Side-chain replacements in a minibinder against EthD

The starting design is a helical minibinder of 94 residues that sits mainly against a helical face of its target, the ethyl tert-butyl ether degradation protein EthD from Pseudomonadota. All structures here are predicted, and every binding outcome is computed from them rather than measured.

Target sequence: MGTPVILASAYYPYSAGARFDFDYYRQQHLTMVHRLLSPYGLLRSEVVRGLPSPDGNSPRYLAVGLLHFADPQRLADGLAAHGAEILADVSNYTDLSPDIQFAEVLP

Starting design: SLLEELERELERMIRVMVMMMIFELMMFLSGEASRRRLERKREAAFEGDPEAREEFERFLEIYESGDPEALREFQREYFRRMLELKRRLKRLRQ

The predicted pose of the binder on its target:
């Protein structure tokens, strides 16, 4: 039995006119995150673009970033070692303030 | 100088934000070893920086109040202020 996978989610709430550079996020930000956090149990990552609501209105979240980690203790160590560099990069792709949530992925 | 003061403020805010995330994550872990590991990380992050420690203690007060909406609002506002400060620094460096 392995330890539970931890999902770190960053929810970027929609704001009219807000910048979110998906190409930078995919090509630069996630590349850096994998380099820094793979030694700390990063398993995979995704970013998703919010779809418009059915009536054509804006999505609730412009984007959601998702990081899967092997266990919470290794994630905490990775954040202690590299979290500052990762957070400092946020302004390079967005002006939005994400809501961050940690969750256990259920089998 | 103003630039140096704002740079120190930004660095402090980032350290506090990292520690807030570590704290929330480690609260899912139970046991004495986990609590001691969190304490060591907290001490290392804020060594010699009473202002950063005070800001983290403000987060803890809200966490301990048991009001999750207040906690989320505090963290969102803290992140927003950090981004604003970073934009201000970018303008001043030009």
């Amino acid at each position: 039995m392995g330890t539970p996978v931890i999902l770190a989610s960053a929810y970027y709430p929609y704001s009219a006119g807000a910048r979110f550079d998906f190409d930078y996020y995919r090509q630069q930000h996630l590349t850096m995150v994998h380099r820094l956090l793979s030694p700390y149990g990063l398993l995979r990552s995704e970013v998703v673009r919010g779809l418009p609501s059915p009536d054509g209105n804006s999505p609730r979240y412009l984007a959601v970033g998702l990081l899967h980690f092997a266990d919470p203790q290794r994630l905490a160590d990775g954040l202690a070692a590299h979290g500052a560099e990762i957070l400092a990069d946020v302004s390079n792709y967005t002006d939005l303030s994400p809501d961050i949530q940690f969750a256990e992925v259920l089998p | 100088s103003l630039l140096e003061e704002l740079e120190r403020e930004l660095e402090r805010m980032i350290r506090v934000m990292v520690m807030m995330m570590i704290f929330e994550l480690m609260m899912f872990l139970s046991g004495e070893a986990s609590r001691r590991r969190l304490e060591r990380k907290r001490e290392a992050a804020f060594e010699g920086d009473p202002e950063a420690r005070e800001e983290f203690e403000r987060f803890l007060e809200i966490y301990e109040s048991g009001d999750p909406e207040a906690l989320r609002e505090f963290q969102r506002e803290y992140f927003r202020r950090m981004l604003e400060l970073k934009r201000r620094l970018k303008r001043l460096r030009q």

The binder's first helix lays Met17, Val18, Met21, Ile22 and Leu25 across a nonpolar target surface that includes Leu75, Leu79, Leu87, Ile100 and Phe102. From its second helix, Arg37 and Lys41 reach target Gln73 and Asp77, respectively. Its fourth helix sets Phe79 against target Leu87, Val90, Ser97 and Pro98, with polar contacts nearby. Each candidate is made from the best design so far, called the template, and compared with it.

The first candidate carries K86Q in the fourth helix, where the lysine touches target Ser91 and hydrogen-bonds to the backbone of Ala88. The replacement is predicted to stabilize the complex and enters the template. Gln86 hydrogen-bonds to the target backbone at Leu87 and Ser91 and to the Ser91 side chain, which binder Lys90 now also engages. An amide can both donate and accept hydrogen bonds, which probably suits this site.

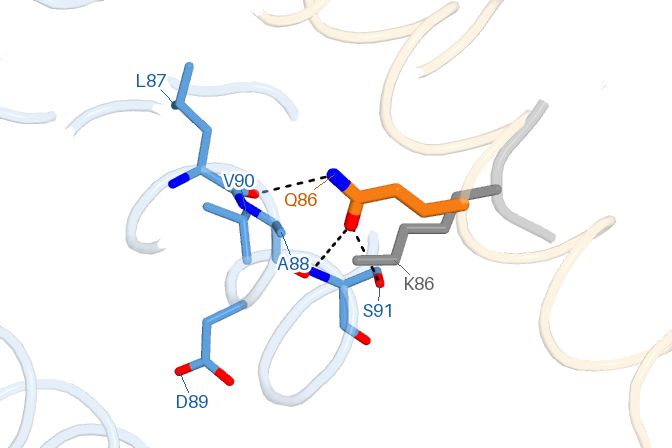
K86Q beside target Leu87, Ala88 and Ser91, with the old side chain gray, the new one orange and target residues blue. Only one of the repeated predictions is pictured each time, with dashes for its possible hydrogen bonds; some don't hold up in repeat predictions, and the text doesn't count them.

Next come L29F, R37Y and L60K together. Binder Leu29, in a loop, touches target Pro72, Arg37 now lies against Gln73 and forms a salt bridge with Asp77, and Leu60 has no lasting contact. Predicted stability is about the same, so the template stands. Phe29 additionally reaches target Pro4 and Ile6, and Tyr37 hydrogen-bonds to Asp77, but binder Met26 and Phe28 lose contacts, perhaps cancelling the gains.

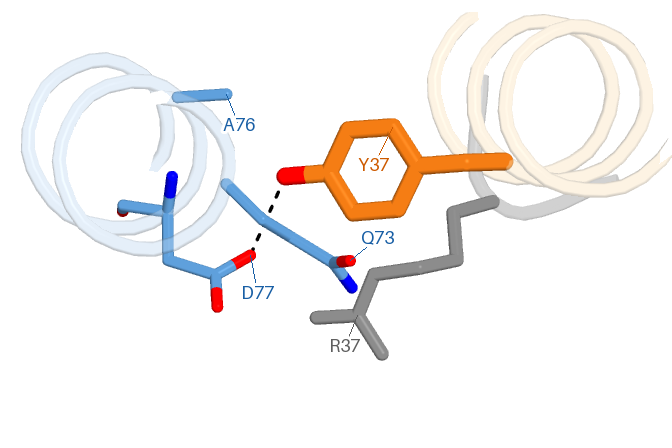
R37Y with target Gln73, Ala76 and Asp77.

R37Y is then tried alone, removing the same salt bridge to target Asp77. The modelled complex is about as stable as before. Tyrosine hydrogen-bonds to that aspartate's side chain and backbone, while binder Lys41 loses its own salt bridge there, suggesting an even trade.

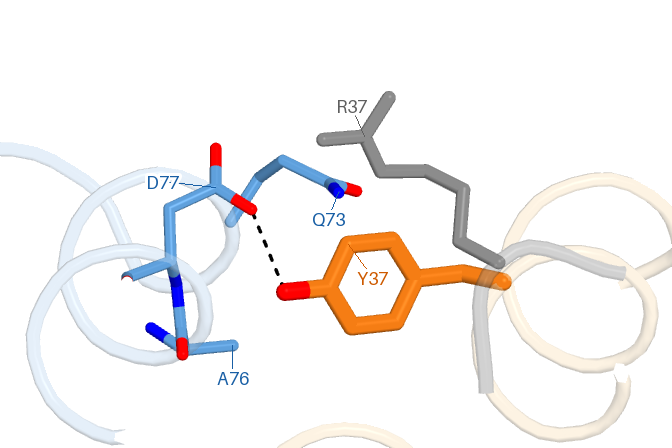
R37Y near target Gln73, Ala76 and Asp77.

Another candidate makes three nonpolar positions polar with I14E, M26H and L29Q. In the first helix, Ile14 touches target Ala84, Leu87 and Ala88, and Met26 touches Gln73 and Ala76; Leu29 meets Pro72. The set is predicted to stabilize the complex, and all three are carried forward. Glu14 stays against target Ala84 and Ala88, His26 only grazes the surface, and Gln29 adds Gln73. Polar groups may suit these apparently peripheral sites, but the contacts do not clearly explain the gain, and no single replacement can be credited.

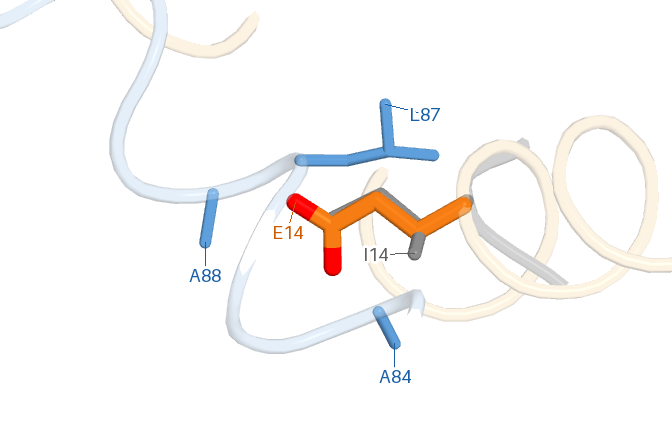
I14E with target Ala84, Leu87 and Ala88.

On this template, R36E, R37Y and F59Y are combined. Of the old residues, only Arg37 steadily engages the target, now through a hydrogen bond to Gln73. The combination is predicted to destabilize the complex. Tyr37 bonds instead to target Asp77 and the Ala76 backbone, and binder Lys41 no longer rests against either, so the ring may be disrupting this polar patch.

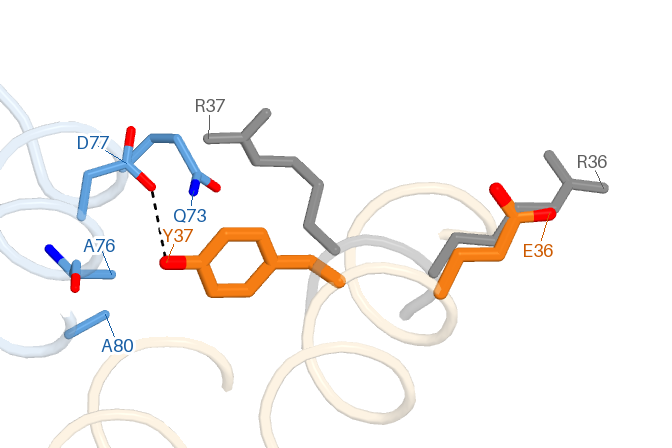
R37Y and R36E with target Gln73, Ala76, Asp77 and Ala80.

R37Y by itself again replaces the arginine bonded to target Gln73. It too is predicted to destabilize the complex. Tyrosine bonds to target Asp77, and binder Lys41 again loses contacts. Because Lys41 also gave way on the earlier template without penalty, the lost hydrogen bond to Gln73, which arginine did not make there, may better explain the difference.

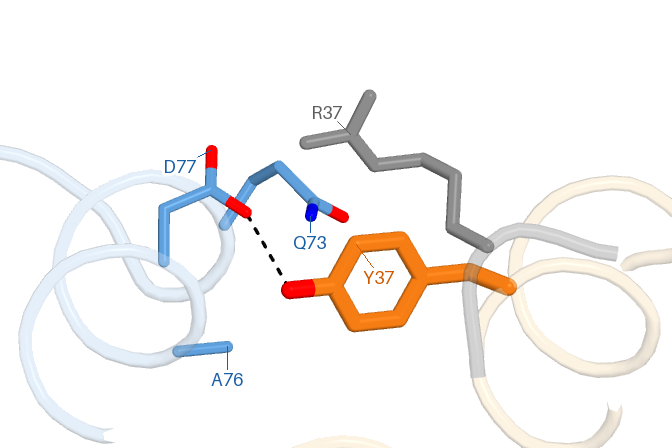
R37Y beside target Gln73, Ala76 and Asp77.

Q75R alters a fourth-helix glutamine with no persistent target contact. Predicted stability is essentially unchanged. The arginine finds no partner either, which presumably leaves its charge with little to contribute.

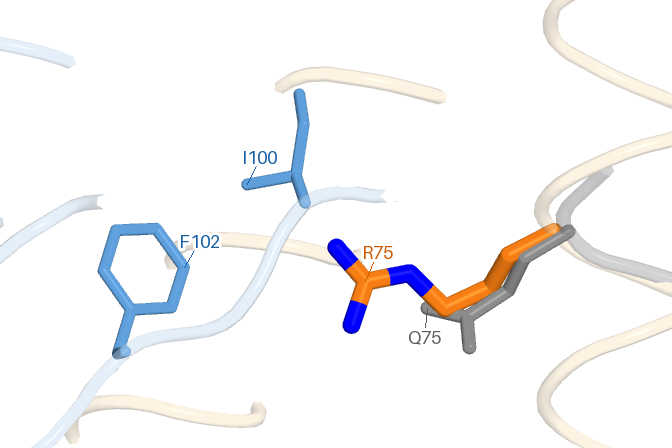
Q75R with target Ile100 and Phe102.

F46L changes a second-helix phenylalanine that lies away from the target. The computed effect is neutral. Leucine also stays out of reach, and the binder appears to accommodate the smaller nonpolar side chain.

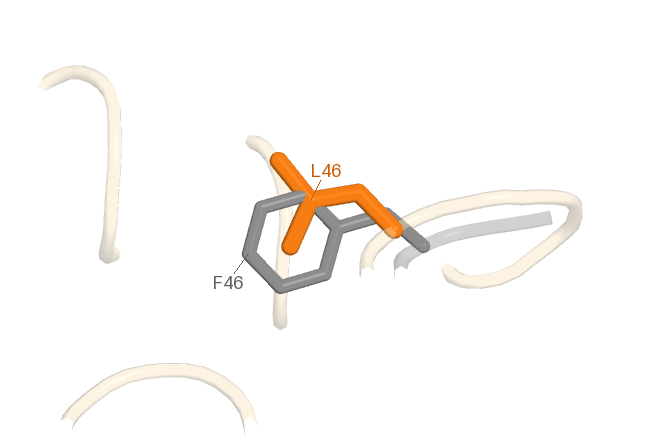
F46L, with no target residue close enough to be drawn.

R37F puts a ring without a hydroxyl in place of the arginine bonded to target Gln73. Destabilization of the complex is predicted. Phe37 lies against target Gln73, Ala76 and Asp77, but its side chain cannot hydrogen-bond to them. As with tyrosine on this template, broader packing seems a poor substitute for the polar link.

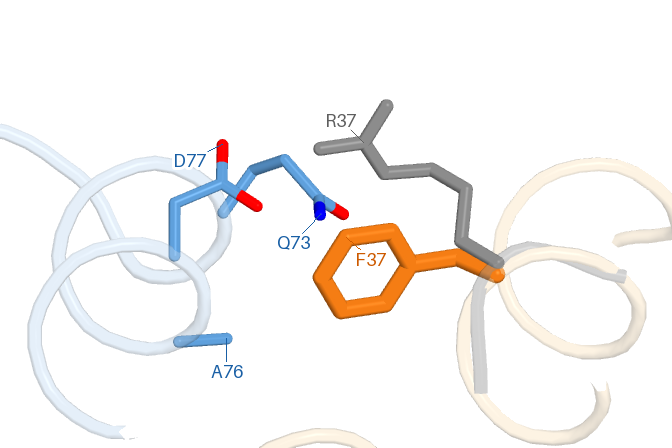
R37F with target Gln73, Ala76 and Asp77.

The next candidate joins S34A, R37Y and Q75R. Binder Ser34 and Gln75 have no regular target partners, whereas Arg37 holds target Gln73. These replacements are predicted to destabilize the complex. Tyr37 again bonds to target Asp77 while the other two remain unengaged, making it the likely cause, given its effect alone.

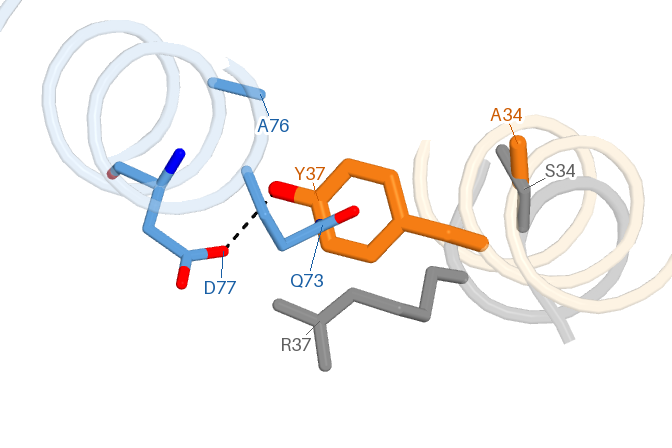
R37Y and S34A with target Gln73, Ala76 and Asp77.

M82L replaces a fourth-helix methionine resting on target Leu87. The prediction shows no appreciable change in stability. The shorter leucine does not keep that contact, which may be dispensable because binder Met17, Met21 and Phe79 also cover Leu87.

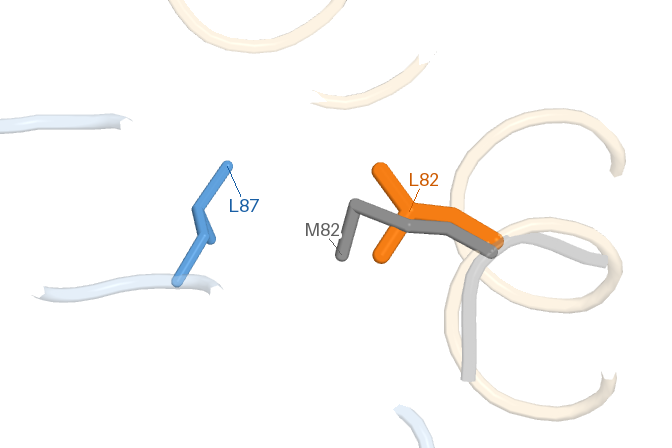
M82L with target Leu87.

V18L enlarges a first-helix valine that touches target Leu79 and Gly83. The candidate is predicted to be about as stable in complex as the template. Leu18 shifts to target Gly83, Ala84 and Leu87 while binder Glu14 loses Ala84, so the extra bulk seems only to redistribute packing.

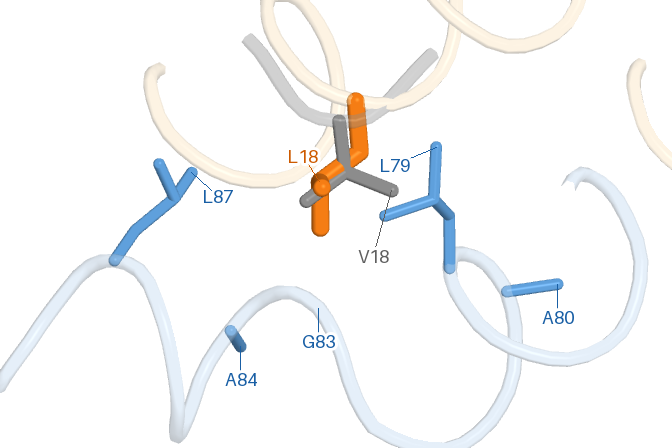
V18L with target Leu79, Gly83, Ala84 and Leu87.

Q29F, R80I and R87F follow together. Binder Gln29 touches target Pro72 and Gln73; in the fourth helix, Arg80 brushes Ser97, and Arg87 brushes Ser91 and Asp95. Modelled stability stays level. Phe29 keeps the same partners and Phe87 settles against target Ser91 and Asp95, but binder Arg76 loses its salt bridge to Asp99, possibly offsetting the added packing.

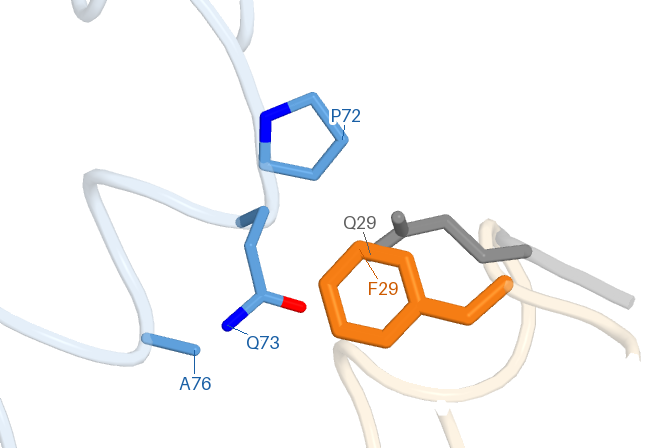
Q29F with target Pro72, Gln73 and Ala76.

Another candidate combines M21E, Q29E and F79H. Binder Met21 contacts target Leu87, Ile100 and Phe102, Gln29 contacts Pro72 and Gln73, and Phe79 contacts Leu87, Val90, Pro98 and Ile100. Together they are predicted to destabilize the complex. Glu29 keeps its neighbours, but Glu21 retains only Phe102 and His79 only Pro98. Charged or polar groups probably cover this hydrophobic patch poorly, although their separate effects are unknown.

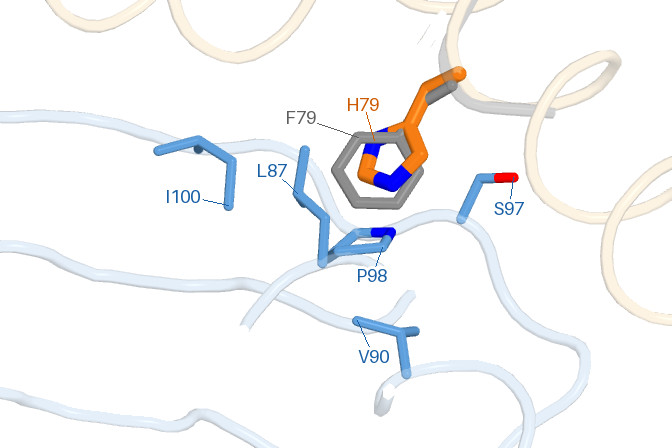
F79H with target Leu87, Val90, Pro98 and Ile100.

F28L removes a first-helix ring that lies on the target's strand residues Ile6 and Phe102. Little change in stability is predicted. Leucine only skims Phe102, suggesting that the ring's contacts are not essential.

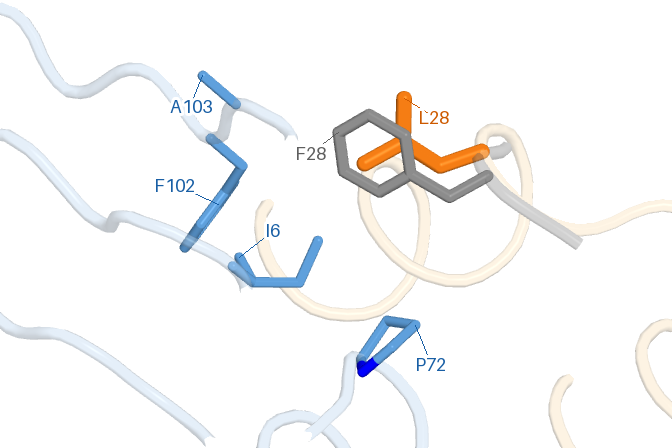
F28L with target Ile6, Pro72 and Phe102.

F28G, R80Q and M82R are tried together, where Phe28 meets target Ile6 and Phe102, Arg80 grazes Ser97, and Met82 touches Leu87. The set is predicted to destabilize the complex. Gln80 hydrogen-bonds to target Ser97 and Arg82 to the Leu87 backbone, but Gly28 makes no lasting contact, binder Phe79 loses Leu87 and Pro98, and Arg76 loses its salt bridge. Disturbed packing around Phe79, or a helix loosened by glycine, could be responsible.

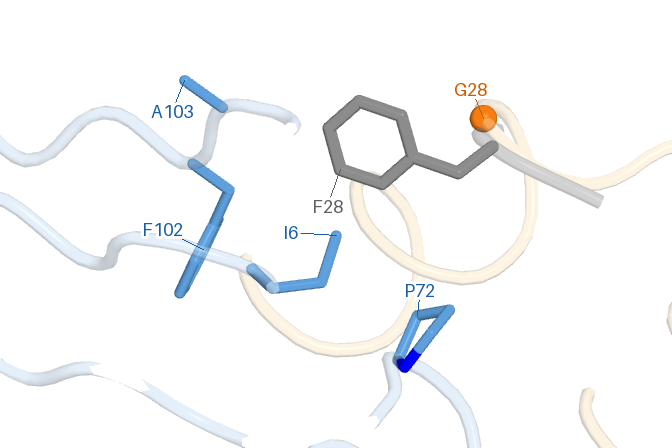
F28G with target Ile6, Pro72 and Phe102.

The best design overall is the fourth candidate, which carries I14E, M26H, L29Q and K86Q. It is predicted to form a more stable complex than the starting design, and its interface is modelled with confidence.

Final design: SLLEELERELERMERVMVMMMIFELHMFQSGEASRRRLERKREAAFEGDPEAREEFERFLEIYESGDPEALREFQREYFRRMLELQRRLKRLRQ

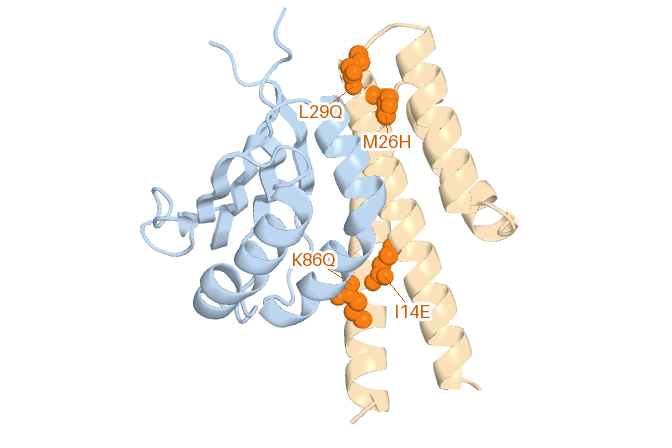
The final complex, with the target pale blue, the binder pale orange and side chains that differ from the start as orange spheres.

Against EthD, the predictions favor a nonpolar centre bordered by hydrogen-bonding side chains. Binder Met21 and Phe79, supported by Met17, Val18, Ile22 and Leu25, cover the target surface around Leu79, Leu87, Pro98, Ile100 and Phe102, and appear best kept hydrophobic. On one side, glutamine at binder position 86, bonded to target Ser91 and the nearby backbone, is the only replacement predicted to help on its own. On the other, binder Arg37 and Lys41 supply long, positively charged donors for target Gln73 and Asp77. Polar residues at binder positions 14, 26 and 29 are favored as a group, and leucine is tolerated without benefit at 18, 28 and 82. The predictions argue against an aromatic ring at 37, against making 21 and 79 polar together, and against new hydrogen bonds that come at the expense of the central packing.